# Redesigning a minibinder against a thiol:disulfide interchange protein

The surface that the binder covers is mostly helical, with an exposed aromatic ring and small side chains lying among lysines and arginines. It belongs to a thiol:disulfide interchange protein from Gammaproteobacteria incertae sedis. All structures and outcomes described here come from computation, and none is a measurement.

Target sequence: MMKKLNWLWLSLLVLPFALHAETPIEEGVHYFELIQQQPTTAPDKVEVVELFWYGCPHCDKFEPFVKDWEAKKSDDVAFVRVPATFRPIWEFHARVYYAAELLGVVDKIHEPMFHAIHRDNQRLDSPAAVEAIFTEHGGVSSEQFRKAFNSFSAVTKSRQAKLMVQRYEITGVPAIIVNGKYRVAGVGGFDQMLKTVDYLVAMERAVVKQ

Starting minibinder, 75 residues: MSEAEREERERKERLFAQIAALFFRVVSLMDPSDREEFEKGFMDLKERFARGEASLEELEIFLDFMLEFLEDKER

Folding the sequences together gives this model.
Amino acid sequence: MMKKLNWLWLSLLVLPFALHAETPIEEGVHYFELIQQQPTTAPDKVEVVELFWYGCPHCDKFEPFVKDWEAKKSDDVAFVRVPATFRPIWEFHARVYYAAELLGVVDKIHEPMFHAIHRDNQRLDSPAAVEAIFTEHGGVSSEQFRKAFNSFSAVTKSRQAKLMVQRYEITGVPAIIVNGKYRVAGVGGFDQMLKTVDYLVAMERAVVKQ
Amino acid sequence: MSEAEREERERKERLFAQIAALFFRVVSLMDPSDREEFEKGFMDLKERFARGEASLEELEIFLDFMLEFLEDKER
């Protein structure tokens, strides 16, 4: 009698683990198809776009997750950042991002920009306010920053980013677009977002190879 | 079918023709230290346009930069 009762309890203990193992990734819950597919930058790769804003607290918290994910991505995935531009201060920060890209110093200034805003309570709302980030962390002169900020590249790319925010149908950041086709929902938090990204990458990998 | 694609192609051709027509004038007014980056951007656009790979939006943004630059410099 006691051995039969022990088997029933062991069976019940295993069932919760099996039921907990699966949350299927669903269109309309975890991701949404864009109305119109957008161009990508690398036709032989699956493109993953992160949309961000330096003033966004959630984007600051998301950075270590994205950095870890980027370090682990396969070579057939192209990772691209697009600064979102919902308001004038966002457009200014987008232009700063592309100035850093032109100067080749994104990797040096990206975290300092977030830290200055979120940990040091700096507004960073003018070229003069941002300049110190570039000179202290970027290894570039004030003149190099100002020229890059006013450059053809910084101006035109920040305007393209404004259009891409609309075309990607995003309403907030952080946001992720996969292969110009899918917008990833924030449901389930940052770990779930990146699981959804990996699911969509696997799905789109077959399309890119055709 | 091809009418919408033809109209888009013709609009792209008109936009690029405007960009090309203004290119020399913009370069001549541009600070010498800024010319290389702008010229590289134009050459890249020209090559992609020739391959049918330039979008309407990037042509419009390129032209708008040039018109704004000229307006600022010629005032």
């Amino acid at each position: 009698m006691m051995k039969k009762l022990n088997w029933l309890w062991l069976s019940l203990l295993v069932l919760p683990f099996a039921l907990h193992a699966e949350t299927p990734i669903e269109e309309g819950v975890h991701y949404f198809e864009l109305i119109q597919q957008q161009p990508t930058t690398a036709p032989d790769k699956v493109e993953v776009v992160e949309l961000f804003w330096y003033g966004c607290p959630h984007c600051d918290k998301f950075e270590p997750f994205v950095k870890d994910w980027e370090a682990k991505k396969s070579d057939d995935v192209a990772f691209v950042r697009v600064p979102a531009t919902f308001r004038p201060i966002w457009e200014f920060h987008a232009r700063v991002y592309y100035a850093a890209e032109l100067l080749g110093v994104v990797d040096k200034i990206h975290e300092p920009m977030f830290h200055a805003i979120h940990r040091d309570n700096q507004r960073l709302d003018s070229p003069a306010a941002v300049e110190a980030i570039f000179t202290e962390h970027g290894g570039v002169s004030s003149e190099q920053f100002r020229k890059a900020f006013n450059s053809f590249s910084a101006v035109t790319k920040s305007r393209q980013a404004k259009l891409m925010v609309q075309r990607y149908e995003i309403t907030g950041v952080p946001a992720i677009i996969v292969n110009g086709k899918y917008r990833v929902a924030g449901v389930g938090g940052f770990d779930q977002m990146l699981k959804t990204v990996d699911y969509l990458v696997a799905m789109e990998r077959a399309v890119v190879k055709q | 079918m091809s009418e919408a694609e033809r109209e888009e192609r013709e609009r792209k051709e008109r936009l690029f023709a405007q960009i090309a027509a203004l290119f020399f004038r913009v370069v001549s007014l541009m600070d010498p230290s800024d010319r290389e980056e702008f010229e590289k951007g134009f050459m890249d656009l020209k090559e992609r346009f020739a391959r049918g790979e330039a979008s309407l939006e990037e042509l419009e943004i390129f032209l708008d930069f040039m018109l704004e630059f000229l307006e600022d410099k010629e005032r």

Initially, the binder's Phe38, Phe62 and Phe65 gather around target Phe152, while its Ile61 lies against Thr156, Arg159, Gln160 and Leu163. Acidic binder residues pair with target Lys147, Arg159 and Arg167. Each trial edits the best design so far, called the template, and is compared with it. Edits always refer to the binder.

## 1. Phe65Met and Glu68Gln

With Phe65Met and Glu68Gln, the modelled interaction gets much weaker. In the template's third helix, Phe65 rests on target Phe152, Val155 and Thr156, and Glu68 forms a salt bridge with target Arg159. The edits remove a rigid ring and a charge together, and the variant cannot be placed reliably on the target.

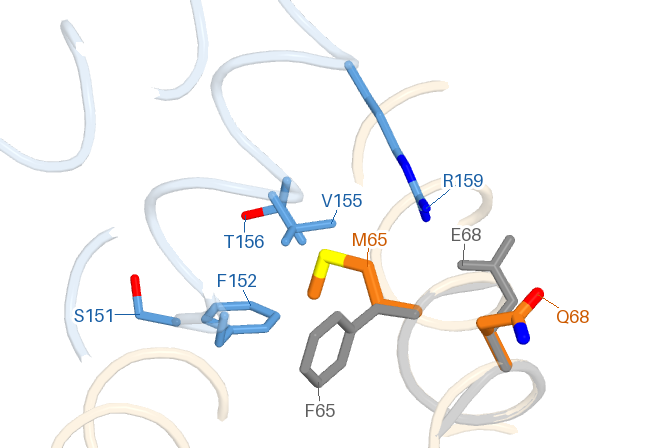
Phe65Met and Glu68Gln overlaid on the template's pose near target Phe152 and Arg159, with old side chains gray, new ones orange and target residues blue. In every panel, a dashed line is a polar contact in that particular model; the text goes by what most predictions agree on, which may be fewer bonds.

## 2. Asp31Glu and Phe65Leu

Pairing Asp31Glu with Phe65Leu greatly weakens the modelled interaction. The first edit lengthens a loop residue that pairs with target Lys147, and the second replaces the ring beside target Phe152. Charge and hydrophobic character survive, so shape may be at issue, but no dependable pose emerges to show it.

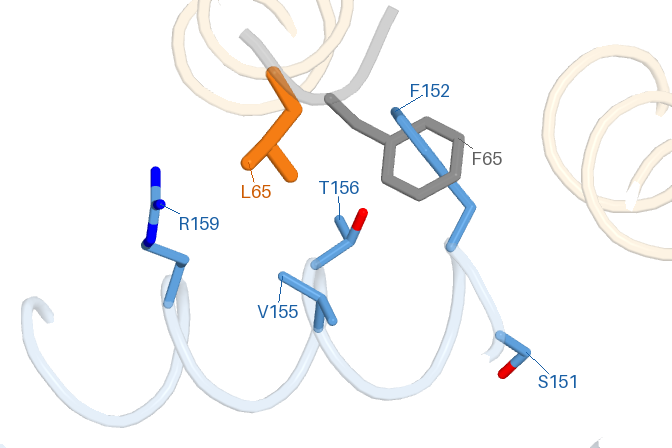
Phe65Leu beside target Phe152, Val155 and Thr156.

## 3. Phe65Met

Phe65Met alone makes the modelled interaction much weaker, again leaving the binder's placement uncertain. This edit is therefore sufficient for a loss like that of trial 1. Flexible methionine may be a poor fit for the patch formed by target Phe152, Val155 and Thr156.

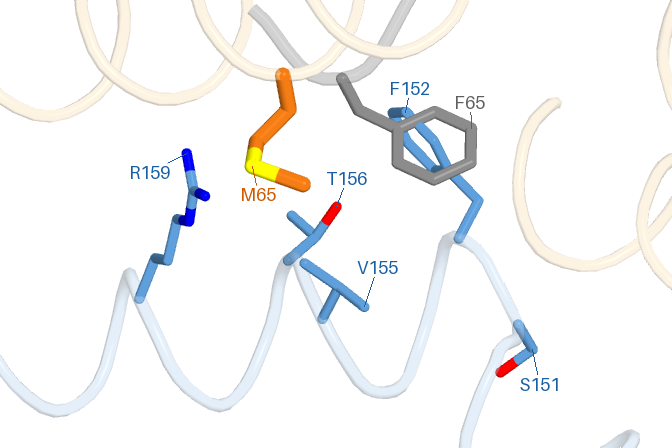
Phe65Met near target Phe152, Val155 and Thr156.

## 4. Phe38Ala, Glu58Asn and Phe62Asp

Under Phe38Ala, Glu58Asn and Phe62Asp, the modelled interaction weakens sharply. Both phenylalanines contact target Phe152 in the template, whereas Glu58 only grazes target Gln160. Removing the rings and putting a charge among hydrophobic groups is a plausible cause, although the edits are not separated and the variant has no settled pose.

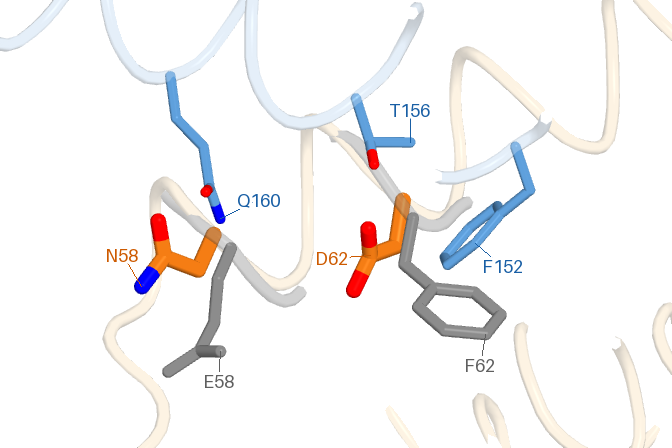
Phe62Asp and Glu58Asn overlaid on the template's pose, with target Phe152, Thr156 and Gln160.

## 5. Asp31Lys and Glu57Gln

Asp31Lys with Glu57Gln gives a weaker modelled interaction. Asp31 pairs with target Lys147, but the like-charged Lys31 makes no lasting contact. In the third helix, Gln57 stays against target Leu163 and Arg167, with a hydrogen bond replacing the salt bridge to the latter. A new backbone hydrogen bond between binder Ser33 and target Lys147 apparently cannot offset the lost charge pairing.

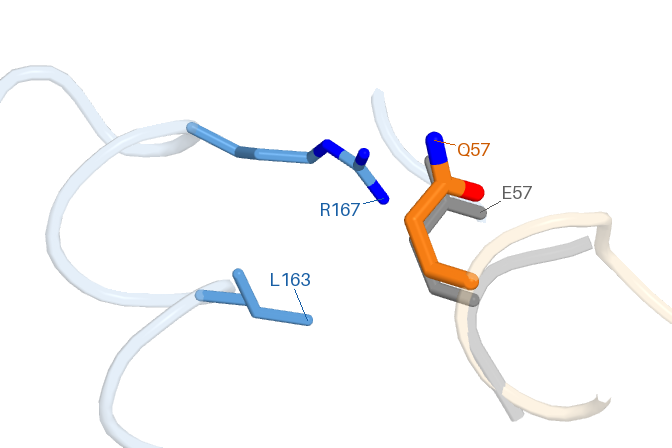
Glu57Gln beside target Leu163 and Arg167.

## 6. Asp64Pro

Asp64Pro leaves the modelled interaction far weaker, with no credible pose. Asp64 only brushes target Arg159, so its contact explains little. Proline lacks the backbone hydrogen needed within a helix and probably distorts the third helix, which carries much of the interface.

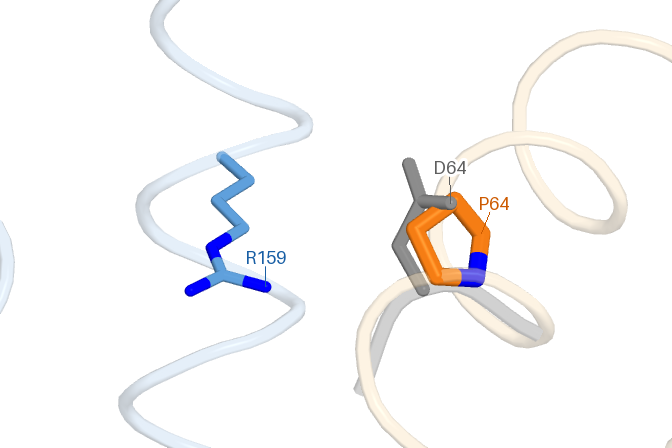
Asp64Pro overlaid on the template's pose near target Arg159.

## 7. Asp34Glu, Glu37Tyr and Glu58Gly

When Asp34Glu, Glu37Tyr and Glu58Gly are combined, the modelled interaction gets weaker. In the template's second helix, Asp34 pairs with target Lys147, while Glu37 lies against target Leu102, Phe152 and Ser153 and hydrogen-bonds to the backbone of Ser153. Tyrosine could crowd this spot and glycine could loosen the third helix, but the uncertain pose leaves both possibilities open.

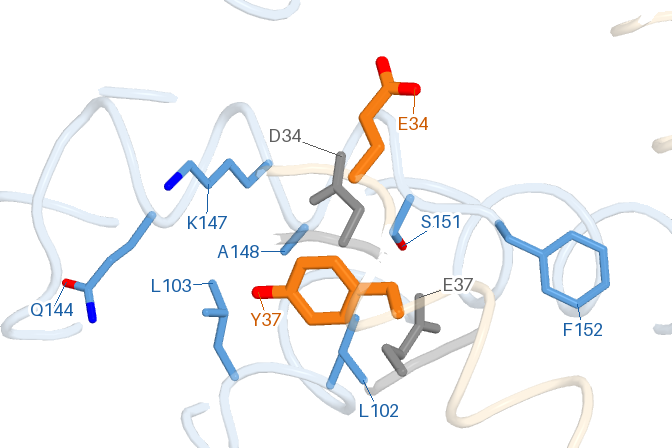
Glu37Tyr and Asp34Glu near target Leu102, Lys147 and Phe152.

## 8. Glu37Leu

Glu37Leu by itself produces a much weaker modelled interaction, and the binder finds no reliable position. Leucine cannot keep the hydrogen bond to the backbone of target Ser153. It may also put branched, nonpolar bulk against polar atoms without satisfying them.

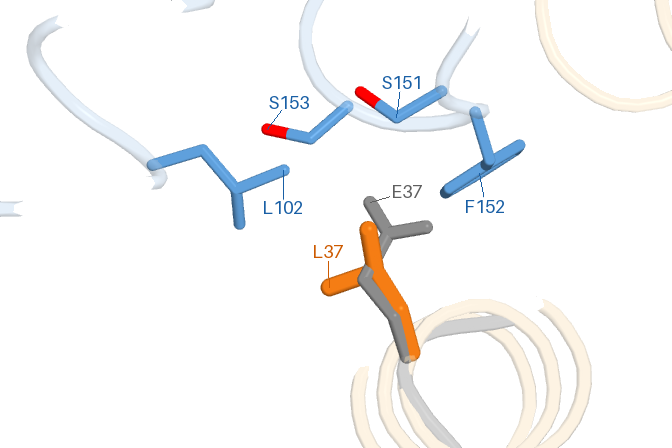
Glu37Leu overlaid on the template's pose, with target Leu102, Phe152 and Ser153.

## 9. Glu68Ile

Following Glu68Ile, the modelled interaction is weaker. Isoleucine cannot reproduce the salt bridge to target Arg159, and the variant's pose is doubtful. The result suggests that this position benefits from an acid facing the arginine.

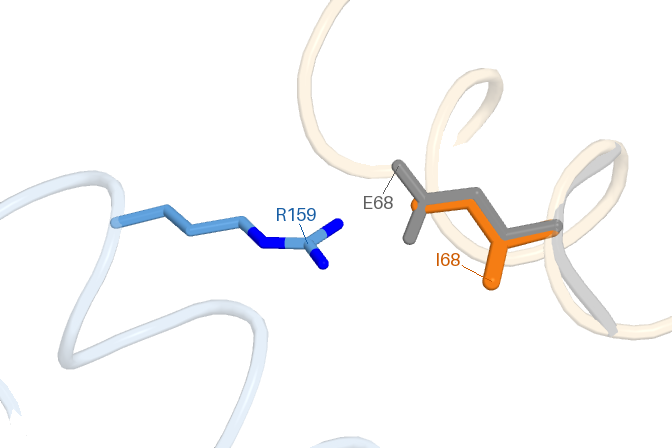
Glu68Ile overlaid on the template's pose beside target Arg159.

## 10. Glu37Asp and Phe62Glu

Glu37Asp and Phe62Glu together weaken the modelled interaction considerably. The shorter Asp37 may not reach the backbone of target Ser153, and Glu62 puts a charge where a ring meets target Phe152. No convincing complex results, and either edit could be responsible. The starting design remains the template.

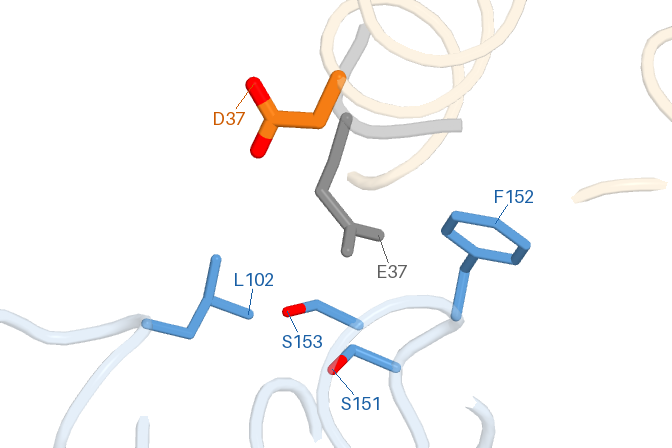
Glu37Asp overlaid on the template's pose near target Leu102, Phe152 and Ser153.

## 11. Glu37Ala and Asp64Glu

With Glu37Ala and Asp64Glu, the modelled interaction gets stronger. Ala37 gives up the glutamate's contacts and just skims target Phe152, while binder Asp34 now lies against target Ser151 and Phe152 and hydrogen-bonds to the latter's backbone. The longer Glu64 forms a salt bridge with target Arg159, although binder Glu57 loses its hold on Arg167.

Glutamate is thus dispensable at position 37, and alanine may leave room that leucine, tyrosine and aspartate do not. Neither edit is isolated, and both enter the template.

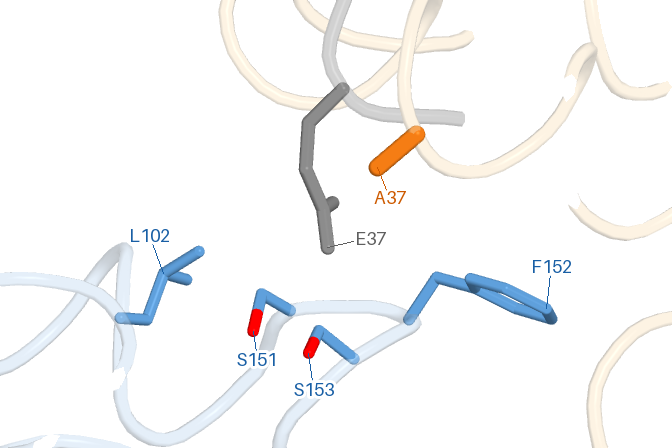
Glu37Ala beside target Leu102, Ser151, Phe152 and Ser153.

## 12. Phe65Val

Phe65Val strengthens the modelled interaction and is carried forward. Valine keeps the contacts with target Phe152 and Val155 and exchanges Thr156 for Arg159. Elsewhere, binder Met30 meets target Phe152, and binder Asp34 and Ser55 gain hydrogen bonds to Ser153 and Arg167, respectively. Asp34 no longer packs against target Phe152, nor binder Ile61 against Thr156.

A compact side chain may let the binder settle differently. Methionine and leucine were tried on the earlier template, however, so the contrast could reflect the surroundings as well as side-chain shape.

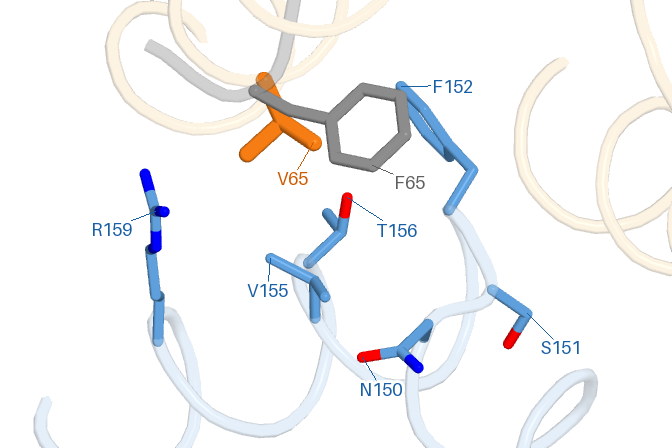
Phe65Val among target Phe152, Val155, Thr156 and Arg159.

## 13. Phe49Leu

Phe49Leu yields a stronger modelled interaction and joins the template. Neither residue at this second-helix position makes a persistent contact with the target, so contacts do not explain the gain. An effect on the binder's own packing is possible.

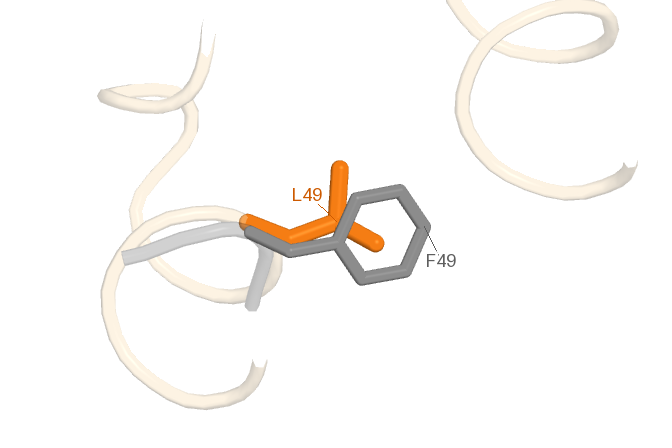
Phe49Leu, with no target residue close enough to be drawn.

## 14. Glu57Gln

Glu57Gln leaves the modelled interaction essentially unchanged and is not retained. Both side chains rest on target Leu163. Unlike in trial 5, this template has no salt bridge from position 57 to lose, which may explain why the charge matters little.

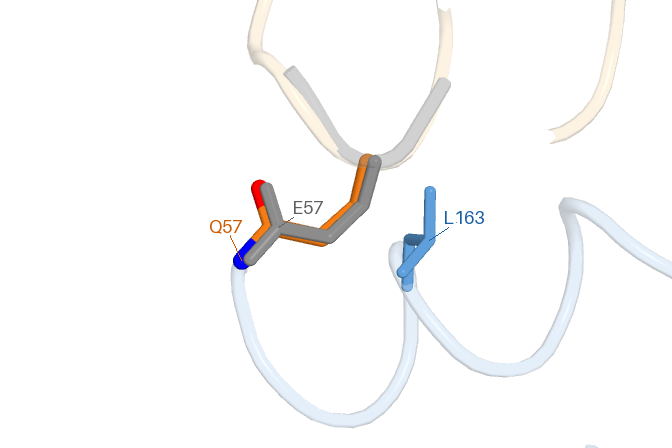
Glu57Gln beside target Leu163.

## 15. Glu53Phe, Ser55Glu and Glu64Ile

After Glu53Phe, Ser55Glu and Glu64Ile, the modelled interaction is stronger, and all three are kept. In the loop before the third helix, Phe53 takes over the contact with target Pro39, offering a ring that suits proline's nonpolar face. Ser55 has only slight contact with target Leu163 and Arg167, whereas Glu55 lies along Arg167 and forms a salt bridge.

Ile64 gives up the salt bridge to target Arg159, and binder Phe62 gains contact with Thr156. The loop edits may outweigh the lost pairing, but their separate contributions are unknown.

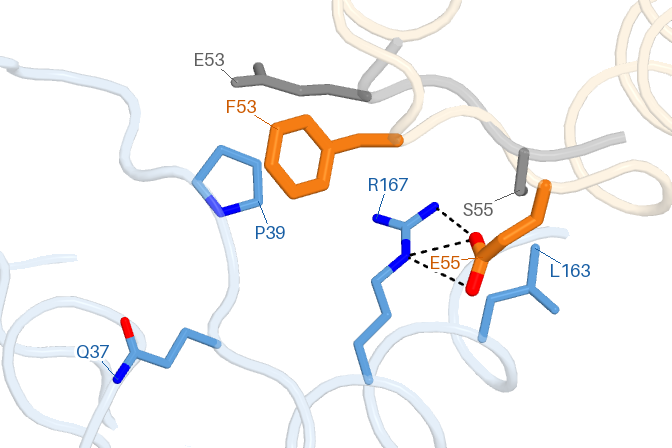
Glu53Phe and Ser55Glu with target Gln37, Pro39, Leu163 and Arg167.

## The resulting design

The best design overall comes from trial 15: MSEAEREERERKERLFAQIAALFFRVVSLMDPSDREAFEKGFMDLKERLARGFAELEELEIFLIVMLEFLEDKER

It differs from the start by Glu37Ala, Phe49Leu, Glu53Phe, Ser55Glu, Asp64Ile and Phe65Val. Its modelled interaction is much stronger than the starting design's, and its interface is predicted with confidence.

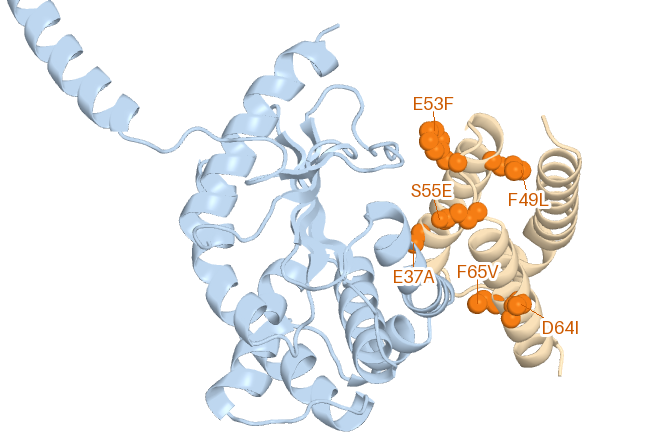
The final complex, with the target pale blue, the binder pale orange and side chains that differ from the start as orange spheres.

## What the target asks of a binder

The predictions favor a hydrophobic cluster around target Phe152, supplied by binder Met30, Phe38, Phe62, Val65 and Met66, with Ile61 alongside against target Arg159 and Gln160. They also favor acids facing the basic border: binder Asp31 at Lys147, Glu68 at Arg159, Glu57 at Lys162, and Glu55 and Glu58 at Arg167. Of these, Glu57 appears negotiable, as glutamine does about as well in a late template.

In the favored arrangement, small Ala37 accompanies an Asp34 that hydrogen-bonds to target Phe152 and Ser153, while binder Phe53 covers target Pro39. Away from the interface, leucine is preferred to phenylalanine at binder position 49.

The predictions argue against proline within the third helix, leucine at 37, methionine at 65 and isoleucine at 68, each tried alone on the starting design. On the less certain evidence of combined edits, they also disfavor acids at 62, loss of the ring at 38 and a positive charge facing target Lys147.